The target is a radical SAM protein from Planctomycetota, possibly a single domain of it: MADISLKSGGCIKFDLKAYDEGLNRALCGVTNKRTLENFERLSFYIKKRPVPPFLVASTLLVPGYVDEQEVEYLAKFIASLDRNIPYSLLAFYPHFYMDDLPTTSRMHALRCQDIARGAGLKHVRIGNVHLLGDAY

The starting binder is a 118-residue nanobody: QVQLQESGGGLVQAGGSLRLSCAASGTISTMLEIGWYRQAPGKERELVAGILRFGSTEYADSVKSRFTISRDNAKNTVYLQMNSLKPEDTAVYYCAAKTFRDVLGNYWGQGTQVTVSS

The site is a largely helical surface. The nanobody's CDR2 loop lies against target residues Leu36, Glu37, Glu40 and Phe44, while CDR1 and CDR3 reach a neighbouring stretch that includes Lys76, Phe77 and Ser80. Residues are numbered sequentially along each chain, not by an antibody scheme. Every structure and binding outcome here comes from computation rather than measurement.

## Design 1: F54Y+E58L

The predicted affinity conferred by F54Y+E58L trails that of the starting design. In the original CDR2, Phe54 nestles among the target's Leu36, Glu37, Glu40 and Phe77, and Glu58 rests on target Phe44. The variant has no reliable pose. Tyrosine's hydroxyl may suit that partly greasy pocket poorly, but either mutation could be responsible.

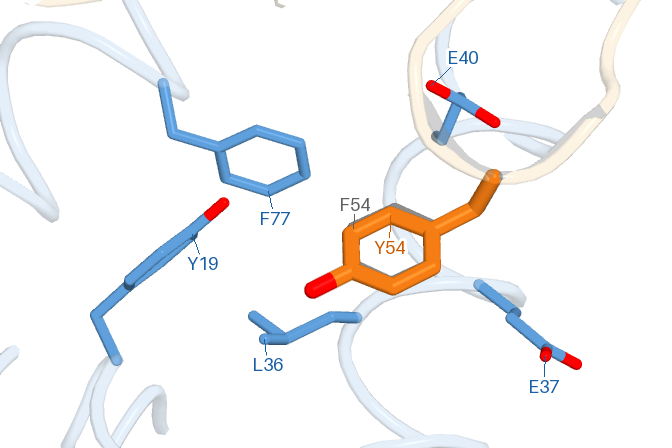
F54Y laid onto the earlier pose near target Tyr19, Leu36, Glu37, Glu40 and Phe77, with the old side chain gray, the new one orange and target residues blue. Here and below, any dashes link polar atoms that lie close in one sampled model; the discussion ignores those that don't recur across predictions.

## Design 2: L52N+F54V

Next comes L52N+F54V, which greatly diminishes predicted binding. Leu52 in CDR2 leans on the target's Glu40 and Phe44. Making it polar while shrinking Phe54 removes hydrophobic surface on both counts, a plausible reason why no convincing complex emerges.

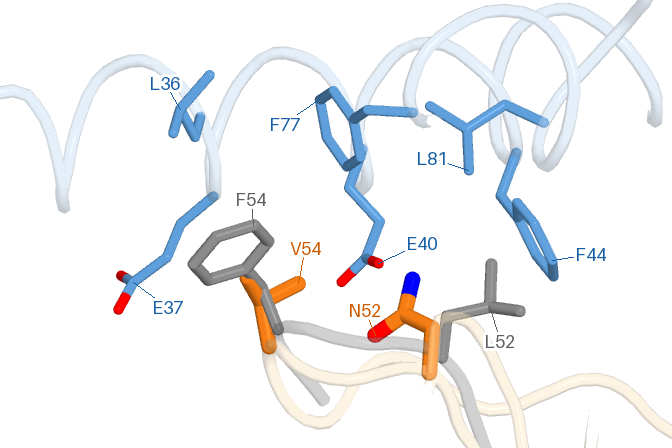
L52N+F54V laid onto the earlier pose, near target Leu36, Glu40, Phe44 and Phe77.

## Design 3: F54G

Once F54G is introduced, the modelled interaction weakens sharply, and the binder's placement becomes uncertain. This mutation isolates position 54. Glycine could in principle keep the backbone hydrogen bond to target Glu40, but it leaves the pocket empty and loosens the loop, so the ring appears to be an anchor.

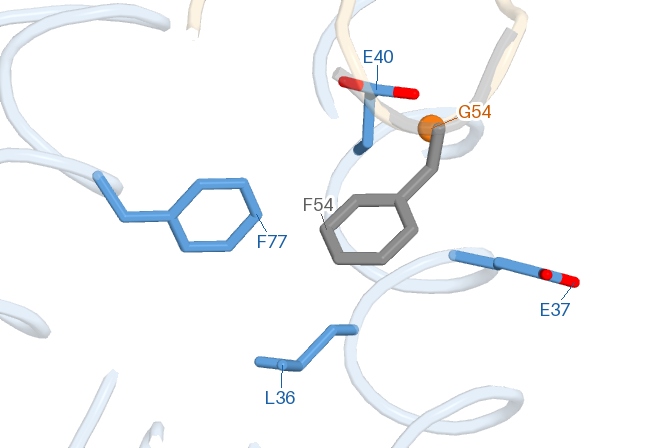
F54G laid onto the earlier pose, near target Leu36, Glu37, Glu40 and Phe77.

## Design 4: L52G

With L52G, the binder is predicted to bind more strongly than the starting design. Gly52 only grazes the target's Glu40 and Phe44, but other binder residues engage: Glu33 packs against Phe44, Ser56 hydrogen-bonds to the backbone of Arg41, and Glu58 forms a salt bridge with Lys47. Binder Leu32 does lose target Phe77. Removing the leucine probably lets CDR2 settle closer to the helix. This design becomes the current lead.

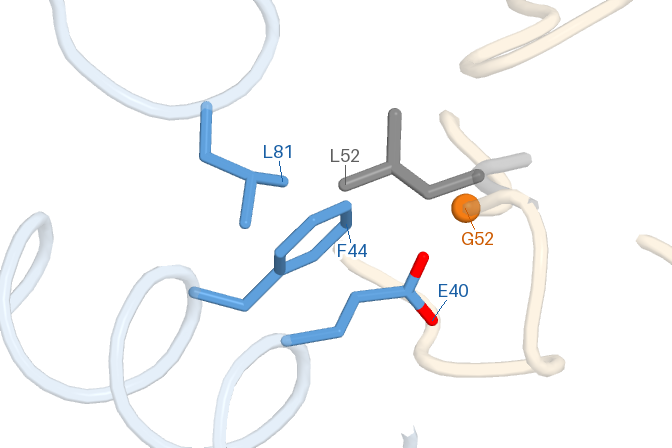
L52G beside target Glu40, Phe44 and Leu81.

## Design 5: L104T

The expected affinity with L104T roughly equals that of the current lead. Threonine at this CDR3 position rests on target Arg83 as leucine did, and binder Lys98 adds a hydrogen bond to the backbone of target Ser80. The contact with Arg83 seems not to need a large hydrophobic residue. The lead stays.

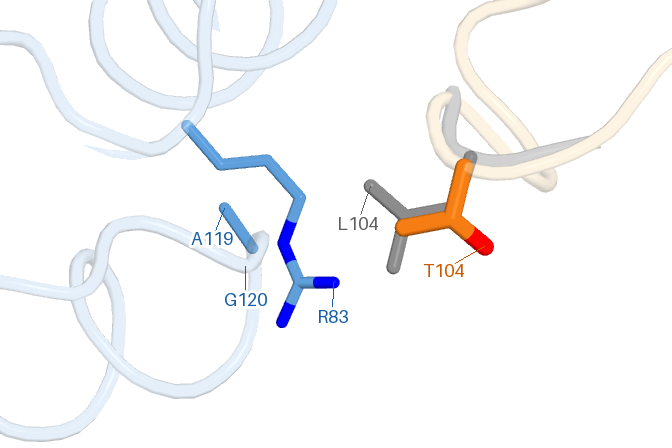
L104T beside target Arg83, Ala119 and Gly120.

## Design 6: G50K+K98R

Here we have G50K+K98R, and predicted binding is essentially unaffected. In CDR2, Lys50 reaches target Phe44, which glycine hardly touched, but puts a positive charge near target Lys47. In CDR3, Arg98 trades packing on target Ser80 for a hydrogen bond to its backbone. Binder Leu32 regains Phe77, while the Glu58 salt bridge and packing by binder Glu33 and Val103 disappear. Gains and losses may cancel, and neither mutation is kept.

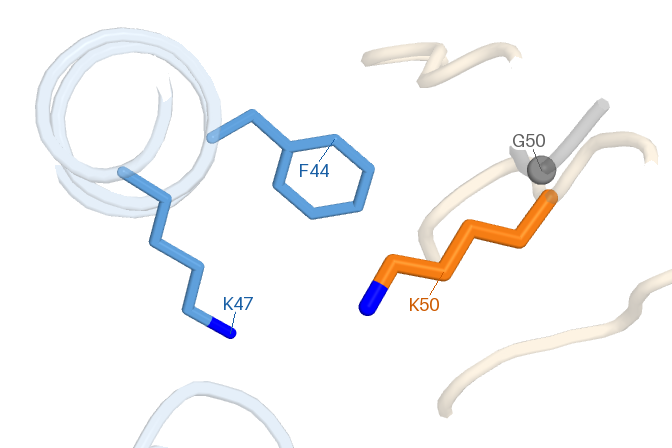
G50K beside target Phe44 and Lys47.

## Design 7: L32A+R53L

Once L32A+R53L is introduced, the computed interaction weakens drastically, leaving no trustworthy pose. In the lead, Leu32 of CDR1 touches target Ser80, and Arg53 of CDR2 makes a backbone hydrogen bond to target Glu40. Alanine may be too short, or arginine's charge may matter beside an acidic patch; the pair cannot tell us which.

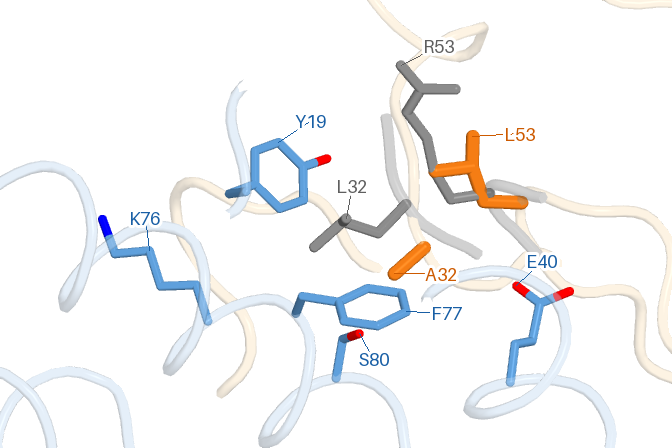
L32A+R53L near target Tyr19, Glu40, Phe77 and Ser80.

## Design 8: T57L+E58I

The T57L+E58I binder is expected to bind about as strongly as the current lead. CDR2 position 57 only brushes target Phe44 with either residue. Ile58 keeps the packing on Phe44 but cannot pair with target Lys47, and binder Glu33 leaves Phe44. Possibly in compensation, framework Asp61 pairs with target Lys48 and binder Leu32 returns to Phe77. The lead is unchanged.

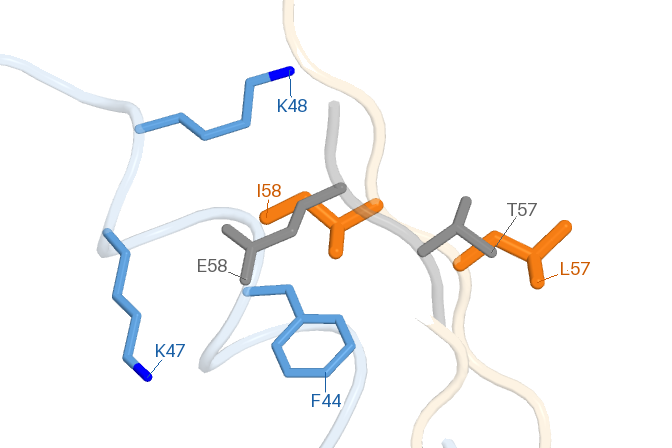
T57L+E58I near target Phe44, Lys47 and Lys48.

## Design 9: G55D+L104K

The predicted affinity conferred by G55D+L104K about matches that of the current lead. Asp55 in CDR2 preserves the hydrogen bond to target Glu40, which needs only the binder's backbone. Lys104 leaves target Arg83 and skims Gly118, Ala119 and Gly120. Elsewhere, binder Leu32 gains Phe77, Glu33 loses Phe44, and Lys64 nears the like-charged target Lys48. Both mutated positions look tolerant, but the pair is not carried forward.

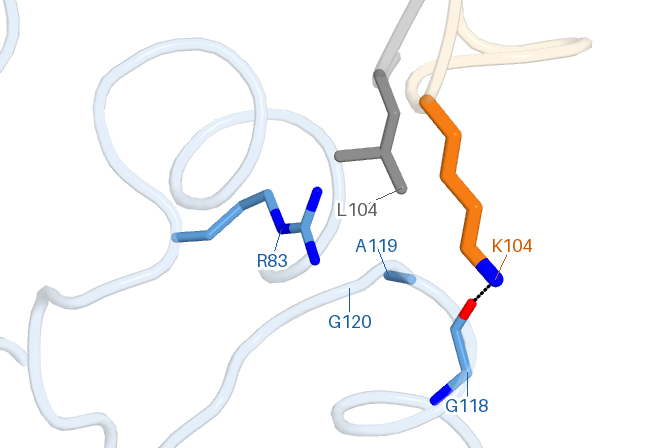
L104K near target Arg83, Gly118, Ala119 and Gly120.

## Design 10: F54Y+S56F

With F54Y+S56F, predicted binding is heavily diminished and no dependable pose remains. In the lead, Phe54 also reaches target Tyr19, and Ser56 sits snugly against target Glu40, Arg41 and Phe44, hydrogen-bonding to the first two. A phenyl ring probably does not fit there, though F54Y, again untested alone, may contribute.

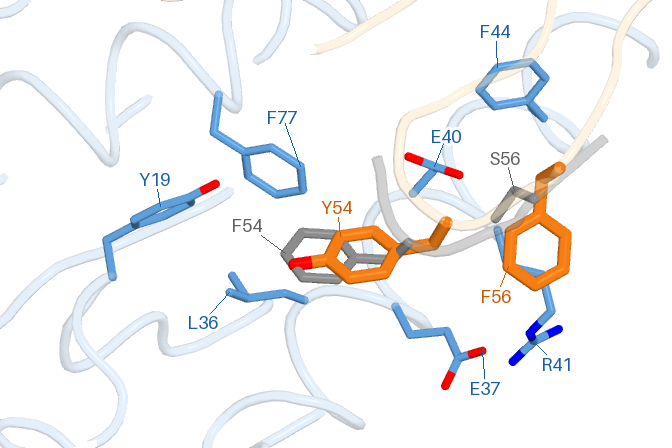
F54Y+S56F near target Tyr19, Leu36, Glu40, Arg41, Phe44 and Phe77.

## Design 11: I51V+S56A

Once I51V+S56A is introduced, the modelled interaction strengthens greatly. Ile51 in CDR2 scarcely met target Phe44, and valine makes no lasting contact. Ala56 gives up serine's side-chain hydrogen bonds but keeps the backbone bond to target Glu40 and the packing on Glu40, Arg41 and Phe44. Binder Leu32 regains Phe77 and Asp61 pairs with Lys48, although both happened in design 8 without benefit.

A methyl group may suit this tight spot better than a hydroxyl that must shed water, or Val51 may reshape the loop. Both mutations enter the new lead.

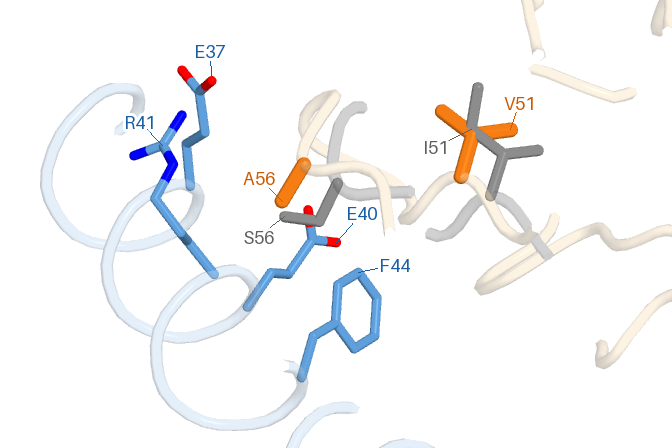
I51V+S56A near target Glu37, Glu40, Arg41 and Phe44.

## Design 12: R53F+L104I

The R53F+L104I binder is predicted to bind far more weakly than the current lead, and it has no well-defined pose. In the lead, Arg53 bonds through its backbone to target Glu40, and Leu104 touches target Arg83 and Gly120. Since position 104 accepted threonine and lysine, suspicion falls on losing the arginine, as in design 7, without proving it.

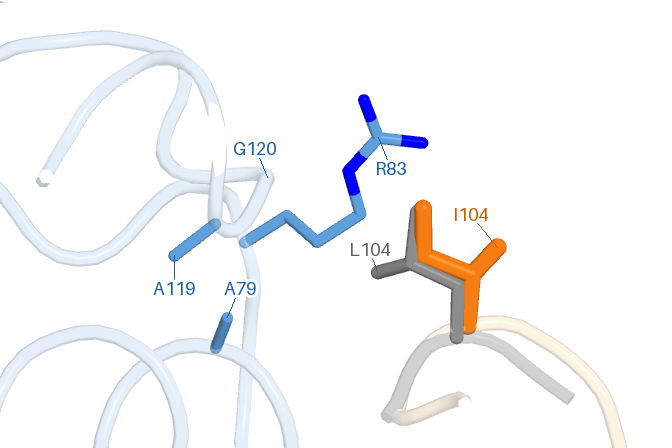
L104I near target Ala79, Arg83, Ala119 and Gly120.

## Design 13: K98L

The computed affinity with K98L falls far below that of the current lead. Leucine packs on target Ser80 just as lysine did, so the contacts do not explain the drop. A long, positively charged side chain may support CDR3 or reach the target's backbone, which would fit the tolerance of arginine in design 6.

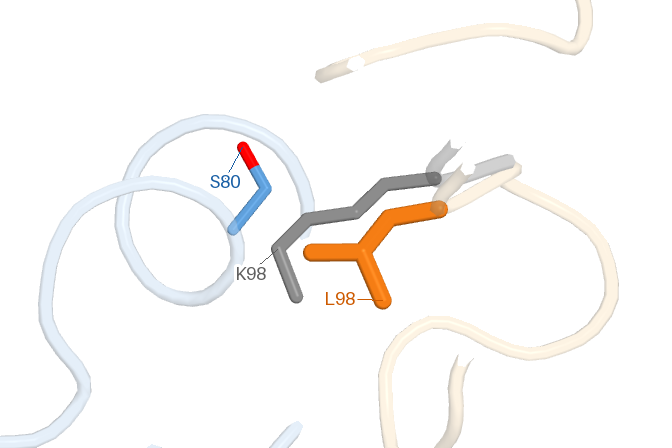
K98L beside target Ser80.

## Design 14: L32K

Here the mutation is L32K, and expected binding drops steeply. Leu32 packs against target Phe77 and Ser80, whereas the lysine variant cannot be placed with confidence. A charge is probably costly against that aromatic ring, especially with target Lys76 nearby.

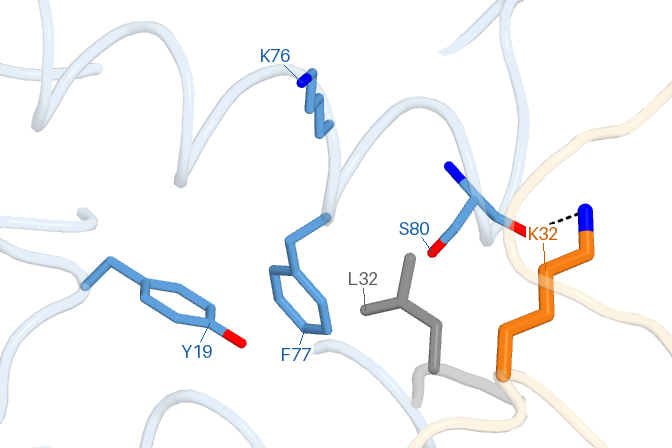
L32K near target Tyr19, Lys76, Phe77 and Ser80.

## Design 15: E33W+V103P

Once E33W+V103P is introduced, the predicted interaction strengthens. Both positions keep their target partners: Phe44 for Trp33 in CDR1, and Lys76 and Ser80 for Pro103 in CDR3. Binder Leu104 also gains target Ala79. Tryptophan offers Phe44 a broad aromatic face in place of a charge, and proline may stiffen its loop, though their contributions cannot be separated. This design takes over as the current lead.

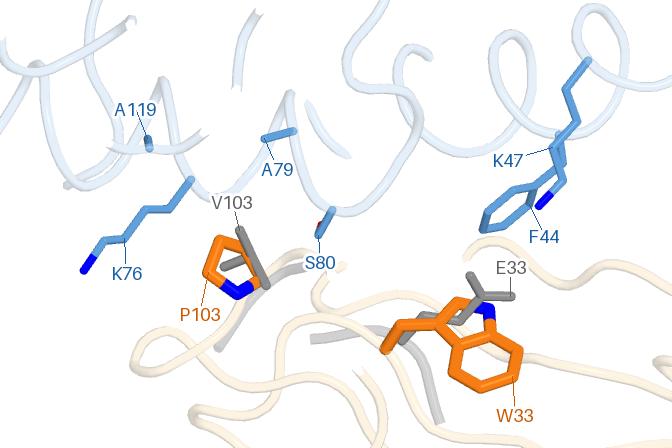
E33W+V103P near target Phe44, Lys76, Ala79 and Ser80.

## Design 16: L32D+F54W

With L32D+F54W, the binder is expected to bind much more weakly than the current lead. Asp32 keeps target Ser80 but loses Phe77. Trp54 retains phenylalanine's contacts and adds target Lys33. In CDR3, Phe100 loses its backbone hydrogen bond to target Lys76, and Leu104 leaves Ala79. The charge at 32 echoes design 14, but the bulkier ring may also shift the binder.

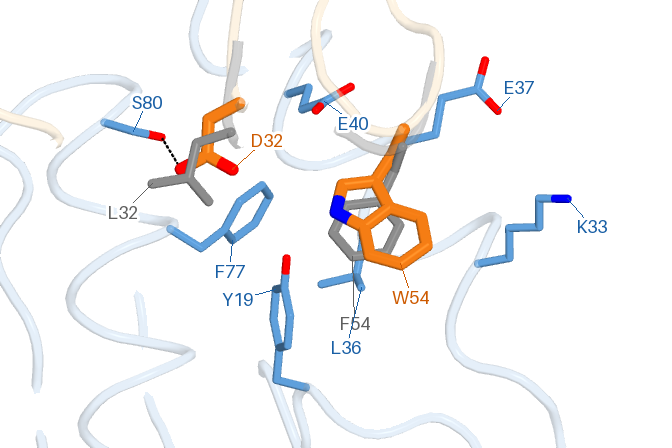
L32D+F54W near target Lys33, Leu36, Glu40, Phe77 and Ser80.

## Design 17: K98T

The predicted affinity conferred by K98T trails that of the current lead. In this lead, Lys98 both packs on target Ser80 and hydrogen-bonds to its backbone. Threonine, uncharged and apparently too short, hardly reaches it, so lysine stays.

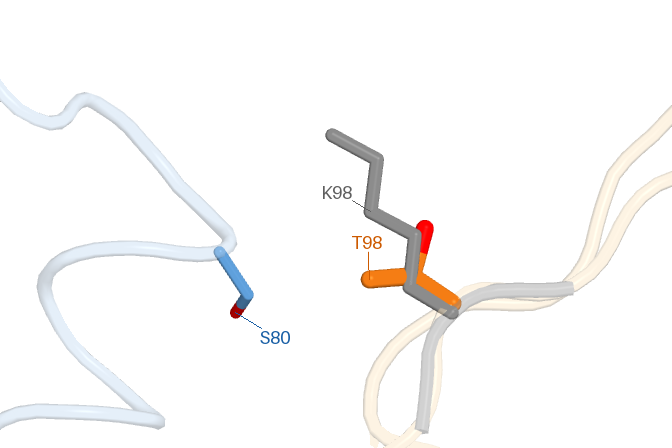
K98T beside target Ser80.

## What this target wants

The overall best is design 15, which carries E33W+I51V+L52G+S56A+V103P. It has a confidently modelled interface and is predicted to bind far better than the starting nanobody.

Its sequence is: QVQLQESGGGLVQAGGSLRLSCAASGTISTMLWIGWYRQAPGKERELVAGVGRFGATEYADSVKSRFTISRDNAKNTVYLQMNSLKPEDTAVYYCAAKTFRDPLGNYWGQGTQVTVSS

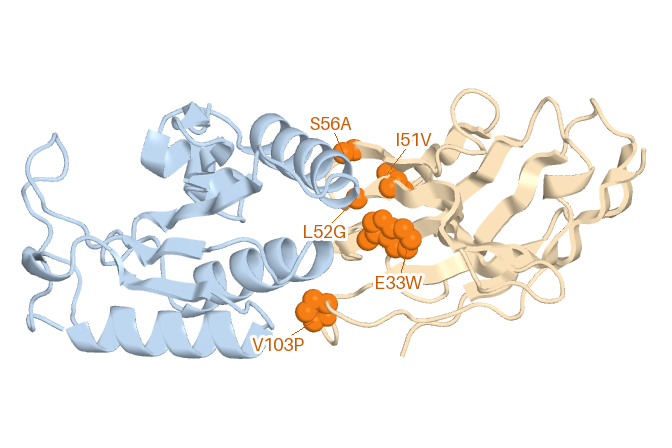
The whole final complex, with the target pale blue, the binder pale orange and side chains that differ from the start as orange spheres.

The predictions favor a CDR2 that fits closely around target Glu40, with backbone hydrogen bonds from binder positions 53 to 56. That means phenylalanine at 54, glycine at 52 and a small residue at 56, where alanine does best in company with Val51. Arg53 is worth keeping, although it was never mutated alone.

Around this core, they favor hydrophobic Leu32 against target Phe77, and Trp33 against Phe44 together with Pro103 against Lys76 and Ser80. Position 98 prefers a long, basic side chain near Ser80. Binder Phe100, never varied, packs on target Tyr19, Tyr73 and Lys76. At the edge, binder Glu58 and Asp61 pair with target Lys47 and Lys48, though the Glu58 bridge looks replaceable.

Binder positions 55, 57 and 104 appear more forgiving. The changes to avoid are a charge at 32, shorter uncharged residues at 98 and loss of the ring at 54. Larger rings at 54 or 56 and hydrophobic replacements for Arg53 also fare poorly in the predictions, though only ever alongside other mutations.